The binder covered a patch of beta strands and neighboring loops on a single-stranded DNA-binding protein from Euryarchaeota. Leucine and isoleucine side chains gave this surface a greasy middle, with polar and charged residues around it. The binder was a nanobody, numbered here sequentially along its chain rather than by an antibody scheme. Every structure and outcome below was computed, and none was measured at the bench.

Target sequence: MTLQKLSLADCIRNLKEGINDFYVEVEVLNVERRMITSKGNIFVRALIKEGDTIATLVVWSSVKNTKNIEVIERNPARIRIIRPIKPSEWGTKDYNVDIWAHENITKIEEI

Starting nanobody: EVQLVESGGGVVQPGGSLRLSCVASRIDFRRSVMAWYRQTPGNQRDWLATITTNGKTVYADSVKGRFTVSRDNAKNTVYLQMNSLRPEDTALYYCRDYWGNYWGQGTLVTVSS

This is the structural model for those sequences.
């Protein structure tokens, strides 16, 4: 079964709780230096774009699996985000986050 | 408290130019990614331009070639130079601090004969 490609705009509008079985392809405009929480979680914020849609992506993982983090930290020009995650109200309100990516659910690929 | 204050809006004829300013206070401006948006009544805010911490700029297709975003980190200010203005550019213009999730109050630009 092949995952559907959505535009970034449609991705943001259609993100739902639970599994989001689609992917997007986006330009990466800016990657902030990683942050590490007291519990060892890693967060990297990135600004992404497709056409006239611009969005904030947070990539987070534990220290044991940093594959997505390593991809985004190379500051790639373009990425594919497979199975993005809807941010919680905490992420939306406090950090202006449109899309989460997490090691156990999301795969980020340089393209 | 964080404040973003836009200024420089006004009335201009088609083909004219305006320069908008947004002065930020109580944010770490050097690490901020700043953007300009605009809004017409009854519509969502439309993204126009972004300037990253490193000075990289990106523009919406509708304004590319006409608008230029720039920043002056010493003055905590982001600018939008708007050239070749058209009636459809009439809107309330906002600056935004992406990382802090802050918006300004807006400055009105009216383009009319």
């Amino acid at each position: 079964m092949t995952l559907q490609k959505l535009s970034l705009a449609d991705c943001i509008r259609n993100l739902k709780e639970g599994i989001n079985d689609f992917y997007v392809e986006v330009e990466v405009l800016n990657v902030e230096r990683r942050m590490i929480t007291s519990k060892g979680n890693i967060f990297v914020r990135a600004l992404i774009k497709e056409g006239d849609t611009i969005a904030t992506l947070v990539v987070w993982s534990s220290v044991k699996n940093t594959k997505n983090i390593e991809v985004i930290e190379r500051n790639p020009a373009r990425i594919r985000i497979i199975r993005p995650i809807k941010p919680s109200e905490w992420g939306t309100k406090d950090y202006n986050v449109d899309i989460w990516a997490h090691e156990n659910i999301t795969k980020i690929e340089e393209i | 408290e964080v404040q973003l204050v836009e200024s420089g809006g006004g009335v201009v004829q088609p083909g004219g130019s305006l320069r908008l300013s947004c002065v930020a206070s109580r944010i770490d401006f050097r690490r901020s990614v700043m953007a300009w948006y605009r809004q017409t009544p009854g519509n969502q805010r439309d993204w126009l331009a972004t300037i990253t911490t490193n000075g990289k700029t990106v523009y919406a297709d509708s304004v590319k070639g006409r608008f230029t975003v720039s920043r002056d980190n010493a003055k905590n200010t982001v600018y939008l130079q708007m050239n070749s203005l058209r009636p459809e550019d009439t809107a309330l213009y906002y600056c935004r601090d992406y990382w802090g999730n802050y918006w300004g109050q807006g400055t009105l630009v009216t383009v009319s004969s």

## Mutant 1: N101L

The nanobody's Asn101, in its third binding loop (CDR3), rested against the target's Asn96. Replacing it with leucine left predicted binding about the same. Leu101 reached further along the target loop, touching Asp94 and Tyr95 as well, and the binder's Trp99 gained a backbone hydrogen bond with Asn96. However, the binder's Asp61 lost its bond to the target's Asp52, so the changes may have offset one another. The starting design remained the running best.

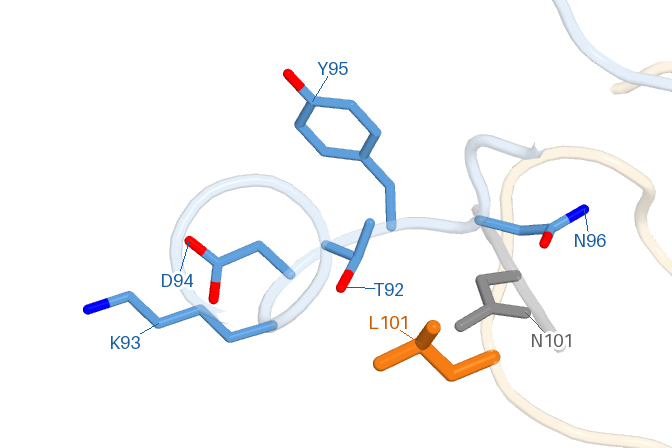
N101L beside target residues Thr92 to Asn96, with the old side chain in gray, the new one in orange and the target's residues in blue. In every panel, a dashed line is a polar contact in that particular model; the description keeps to bonds found in a majority of the models.

## Mutant 2: V33A and R96G

The binder's Val33, in CDR1, only grazed the target's Asn30 and Leu47, while its Arg96, in CDR3, hydrogen-bonded to the target's Asn96. Trimming both was computed to be unfavorable, and the mutant could not be placed reliably on the target. Lost side-chain support or a floppier CDR3 could have been responsible, but the two mutations could not be judged separately.

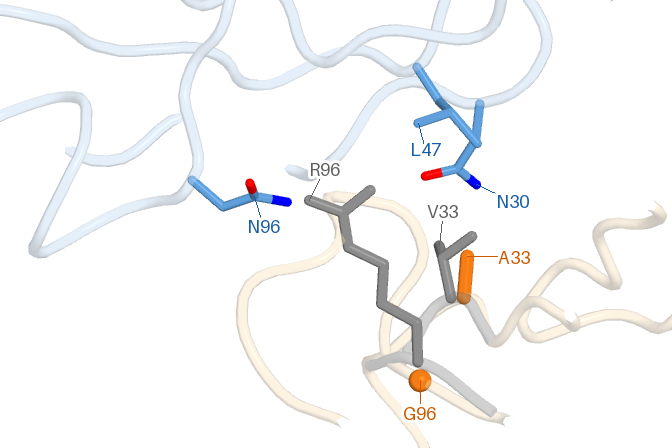
V33A and R96G laid onto the earlier design's pose, near the target's Asn30, Leu47 and Asn96.

## Mutant 3: R96S and Y98R

Here the binder's Arg96 became serine, and Tyr98 became arginine. That CDR3 tyrosine had lain against the target's Leu47 and Ile54, with a backbone hydrogen bond to its Asn96. The pair made a poorer predicted binder, with no dependable pose. A charged side chain would plausibly sit badly on those hydrophobic residues, though removing Arg96 might have mattered as much.

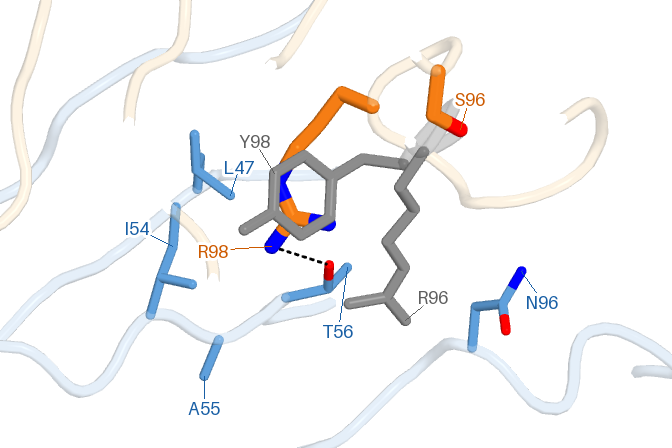
Y98R and R96S with the target's Leu47, Ile54, Ala55, Thr56 and Asn96.

## Mutant 4: T50N

In CDR2, the binder's Thr50 leaned on the target's Ile54. Asparagine here was predicted to diminish binding, and the arrangement of the complex became uncertain. Threonine has a methyl group and a branched shape that favors beta strands. Asparagine has neither, which may have made it a worse neighbor for isoleucine.

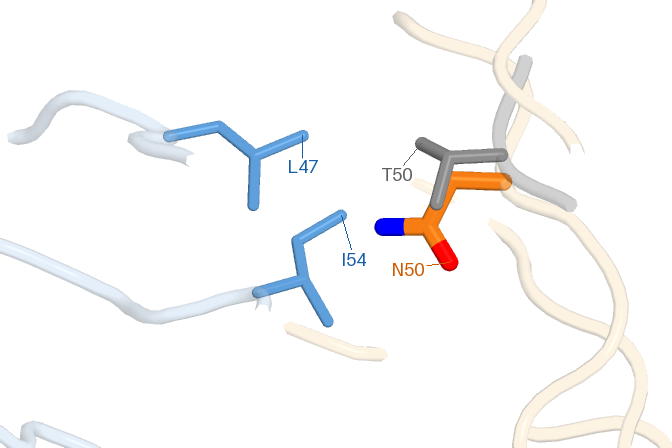
T50N near the target's Leu47 and Ile54.

## Mutant 5: T52Y and V58M

Both mutations enlarged CDR2 side chains: Thr52 had touched the target's Asn30, and Val58 had nestled against its Leu29 and Lys49. The result was a predicted loss, without a trustworthy structure to inspect. Crowding was a reasonable suspect, though it could not be pinned on either residue.

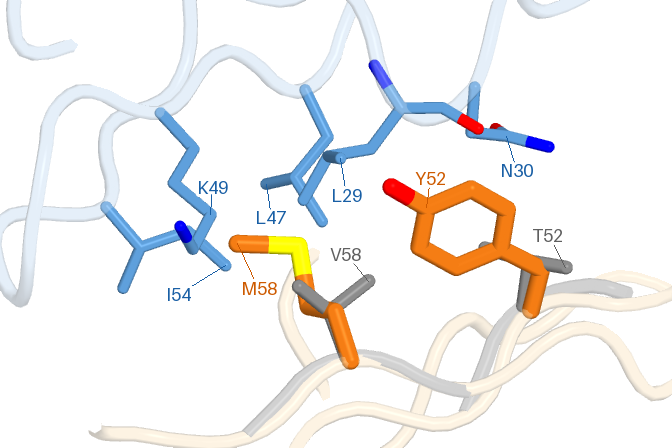
V58M and T52Y overlaid on the earlier design's pose, among the target's Leu29, Asn30, Leu47, Lys49 and Ile54.

## Mutant 6: R96D

This mutant changed only the binder's Arg96, the hydrogen-bond partner of the target's Asn96. Aspartate was computed to be unfavorable, and no convincing pose emerged. Like the glycine and serine tried earlier, it was much shorter than arginine and lacked its positive charge. Reach or charge may therefore have mattered, although only this mutant tested the position alone.

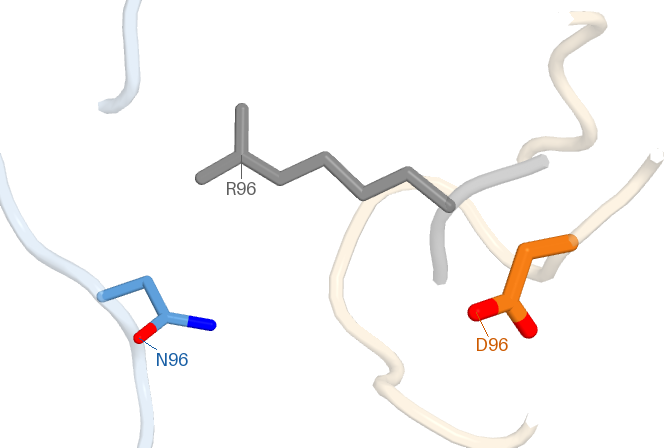
R96D and the target's Asn96.

## Mutant 7: V58E and N101M

Glutamate replaced the binder's Val58, which had touched the target's Leu29 and Lys49, and methionine replaced Asn101 beside the target's Asn96. Together they were predicted to diminish binding, leaving the docking unresolved. Glutamate might have paired with the lysine, but it would also have brought a charge up against the leucine. With methionine changing too, the cause stayed open.

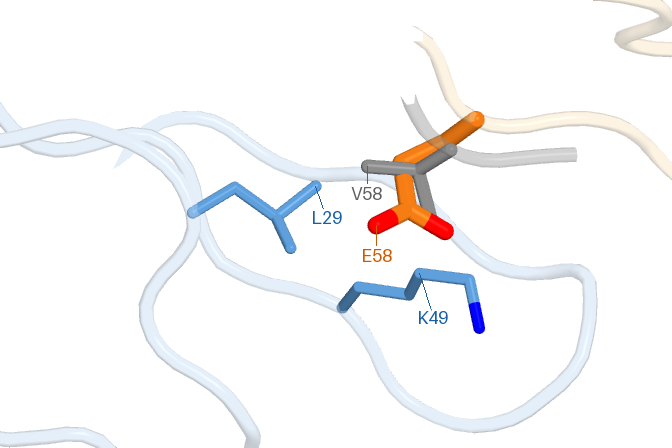
V58E next to the target's Leu29 and Lys49.

## Mutant 8: Y98H

The binder's Tyr98, lying over the target's Leu47 and Ile54, was exchanged for the smaller ring of histidine. This was a predicted gain, and the mutant became the running best. His98 kept the Leu47 contact and the backbone bond to the target's Asn96, gave up Ile54, and added a hydrogen bond to the target's Thr56. A compact ring with polar nitrogens seemed to suit this spot, where hydrophobic side chains met a hydroxyl group.

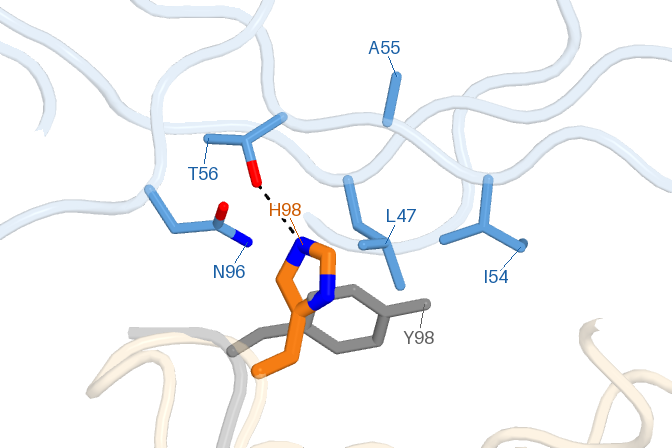
Y98H with the target's Leu47, Ile54, Ala55, Thr56 and Asn96.

## Mutant 9: G100R

Gly100, in the binder's CDR3, had no lasting contact with the target. Adding arginine there, on top of His98, was predicted to boost binding, and the mutation was carried forward. Arg100 lay against the target's Tyr95 and hydrogen-bonded to the backbone of Asp94. Nearby, the binder's His98 picked up the target's Ala55, and Trp99 formed a backbone bond with the target's Asn96. The long side chain probably helped by reaching a loop that glycine had left unused.

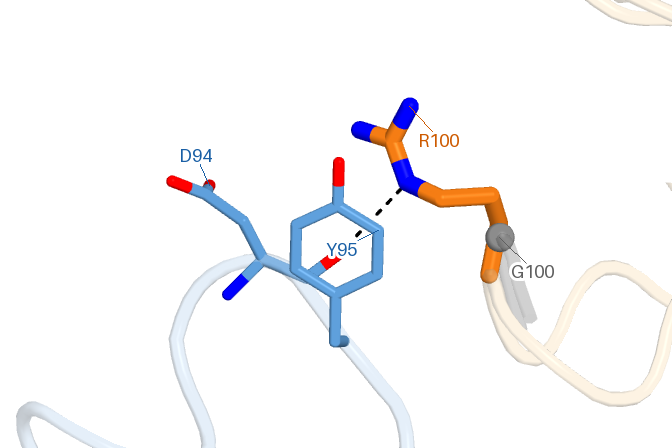
G100R beside the target's Asp94 and Tyr95.

## Mutant 10: H98Y

The binder's His98 now touched the target's Leu47, Ile54 and Ala55 and hydrogen-bonded to Thr56 and Asn96. Restoring tyrosine gave a poorer predicted binder, so histidine stayed. Tyr98 held on to Leu47, Ile54 and the Asn96 bond but lost Ala55 and Thr56, and the binder's Arg31 came close to the target's similarly charged Arg33. The preference for histidine thus held with or without Arg100, plausibly because it allowed the bond to Thr56.

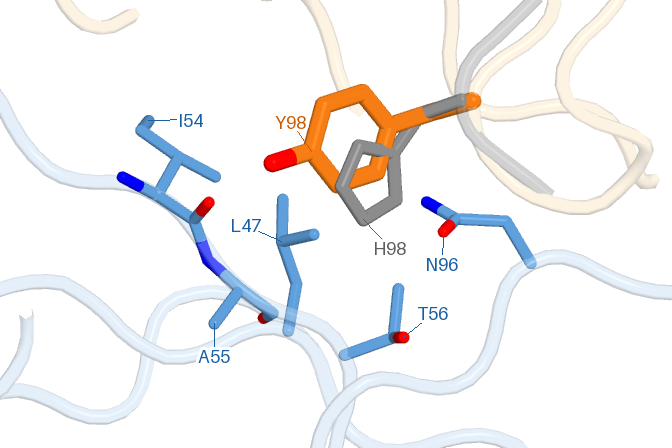
H98Y near the target's Leu47, Ile54, Ala55, Thr56 and Asn96.

## Mutant 11: W99F

The binder's Trp99 spread from CDR3 across the target's Glu32, Arg45, Ala46, Leu47 and Thr56. It also hydrogen-bonded to Glu32 and, through the backbone, to Asn96. Phenylalanine was computed to be unfavorable and was not kept. It touched the same residues and preserved the backbone bond, but had no ring NH to offer Glu32. That missing bond, or simply the smaller ring, likely explained the loss.

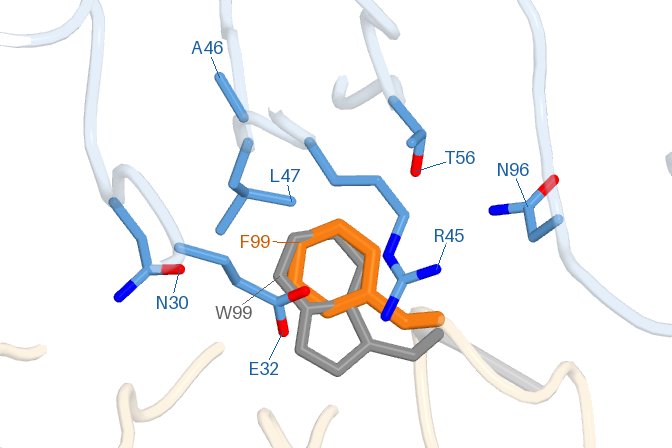
W99F amid the target's Asn30, Glu32, Arg45, Ala46, Leu47, Thr56 and Asn96.

## Mutant 12: R100Q

Glutamine took the place of the binder's Arg100, which had touched the target's Tyr95 and bonded to the Asp94 backbone. A predicted loss followed, and the running best kept its arginine. Gln100 still met Tyr95 but made no bond to Asp94, and the binder's His98 slipped off the target's Ala55. Contacts regained by the binder's Thr50 and Asp61 evidently did not compensate. Arginine's length and positive charge may both have been useful beside this aspartate-bearing loop.

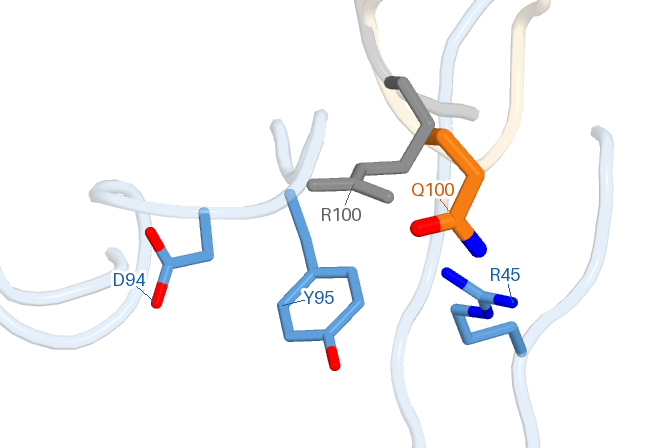
R100Q with the target's Arg45, Asp94 and Tyr95.

## Mutant 13: V33P and N101L

Proline replaced the binder's Val33, which had just brushed the target's Asn30 and Leu47, and leucine again replaced Asn101 next to the target's Asn96. The combination was predicted to boost binding greatly and became the running best.

Pro33 settled against Asn30 and Leu47, while Leu101 covered Asp94, Tyr95 and Asn96. CDR2 engaged further too, with Thr52 reaching the target's Leu29 and Thr53 making a backbone hydrogen bond to Asn30. There were apparent costs: His98 lost Ala55 and its earlier bond to Thr56, although a backbone bond to Thr56 was present, and Trp99 lost its bond to Glu32. The binder's Arg31 also approached the target's Arg33.

Proline's rigid ring may have helped seat CDR1 and CDR2 against the target's strands. N101L alone had made little difference, but that was in the starting design, and V33P was never tried alone, so the credit belonged to the pair.

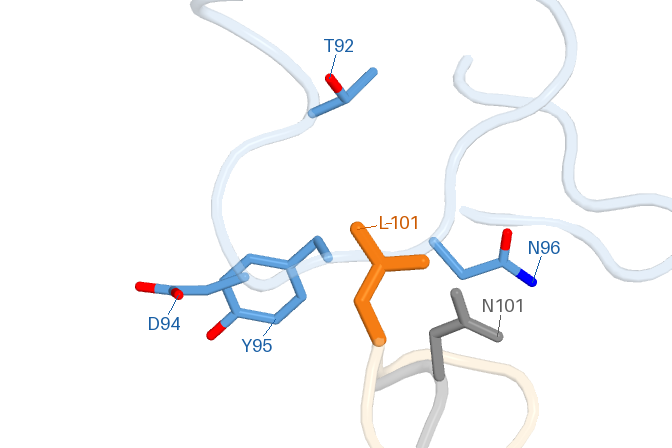
N101L alongside the target's Thr92, Asp94, Tyr95 and Asn96.

## Mutant 14: K56G

The binder's Lys56, in CDR2, made only glancing contact with the target's Leu29. Removing its side chain was computed to be roughly neutral, and the running best was unchanged. Gly56 had no steady partner, while the binder's Arg31 came to rest on the target's Arg33. The lysine had apparently contributed little.

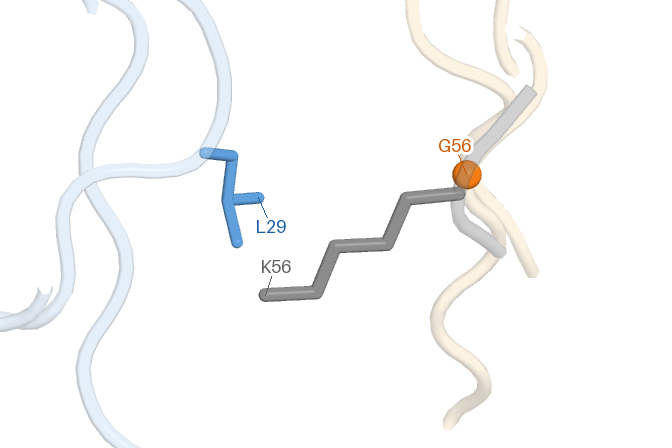
K56G near the target's Leu29.

## Mutant 15: Y59L

Tyr59, also in the binder's CDR2, made no consistent contact with the target. With leucine in its place, predicted binding hardly moved, and the mutation was not retained. Leu59 stayed clear of the target too, as expected for a position outside the interface.

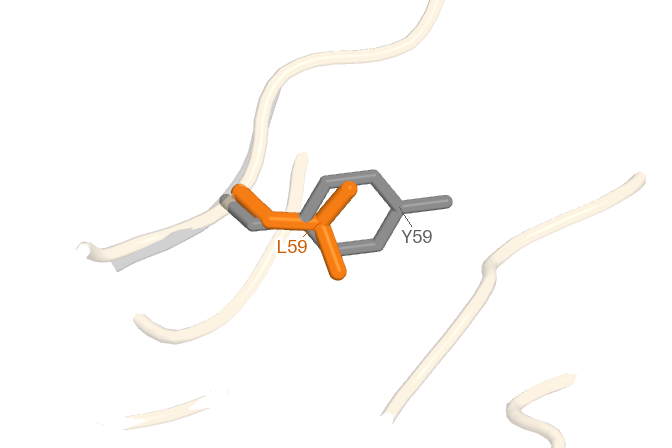
Y59L, with no target residue close enough to be drawn.

## Mutant 16: H98F

In the running best, the binder's His98 lay on the target's Leu47 and Ile54 and made backbone hydrogen bonds to Thr56 and Asn96. Phenylalanine produced a large predicted loss. It kept the hydrophobic contacts and the Asn96 bond, but the link to Thr56 disappeared, and a restored bond between the binder's Arg96 and the target's Asn96 did not make up for it. Tyrosine had lacked the Thr56 link as well, suggesting that six-membered rings kept CDR3 from sitting as it did with histidine.

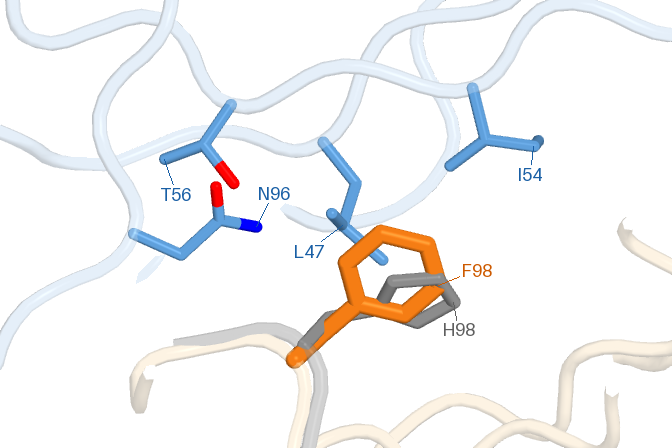
H98F with the target's Leu47, Ile54, Thr56 and Asn96.

## The resulting design

The best design overall was mutant 13, carrying V33P, Y98H, G100R and N101L. It was a far better predicted binder than the starting nanobody, and its interface was modelled with confidence.

Final nanobody: EVQLVESGGGVVQPGGSLRLSCVASRIDFRRSPMAWYRQTPGNQRDWLATITTNGKTVYADSVKGRFTVSRDNAKNTVYLQMNSLRPEDTALYYCRDHWRLYWGQGTLVTVSS

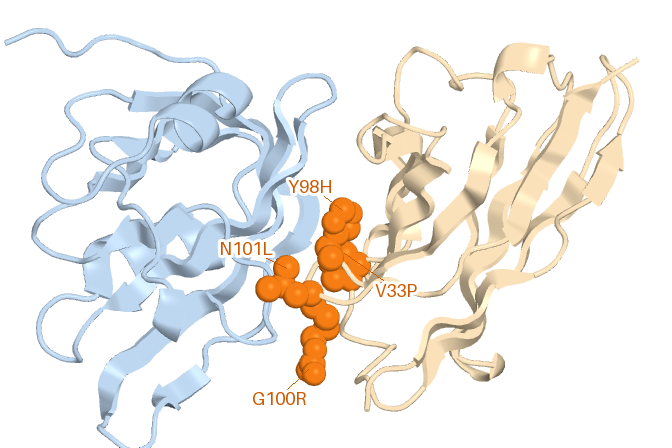
The whole final complex, with the target in pale blue, the binder in pale orange and the side chains that differ from the start as orange spheres.

## What the target wanted

The predictions favored a CDR3 that bridged the target's strands and its loop from Asp94 to Asn96. Binder position 98 did best with histidine, a small polar ring that covered Leu47 and Ile54 while allowing a bond to Thr56. Position 99 preferred tryptophan's broad ring, stretched from Glu32 across Arg45 to Leu47. Position 100 preferred a long, positive arginine against Tyr95, although its bond to Asp94 did not persist in the final model.

Proline at binder position 33, against the target's Asn30 and Leu47, was favored together with leucine at 101 along the loop. The binder's Thr52, Thr53 and Val58 covered the target's Leu29, Asn30 and Lys49. Framework Trp47, which was never varied, lay against the target's Lys49, Asp52 and Ile54. Binder positions 56 and 59 tolerated the changes tried.

The predictions argued against tyrosine or phenylalanine at binder position 98, phenylalanine at 99, glutamine or glycine at 100, asparagine at 50 and aspartate at 96. Larger or charged replacements at 52 and 58 also fared poorly, though only in double mutants. Like charges still faced each other at the binder's Arg31 and the target's Arg33, and at the binder's Asp61 and the target's Asp52, and whether relieving them would help remained untested.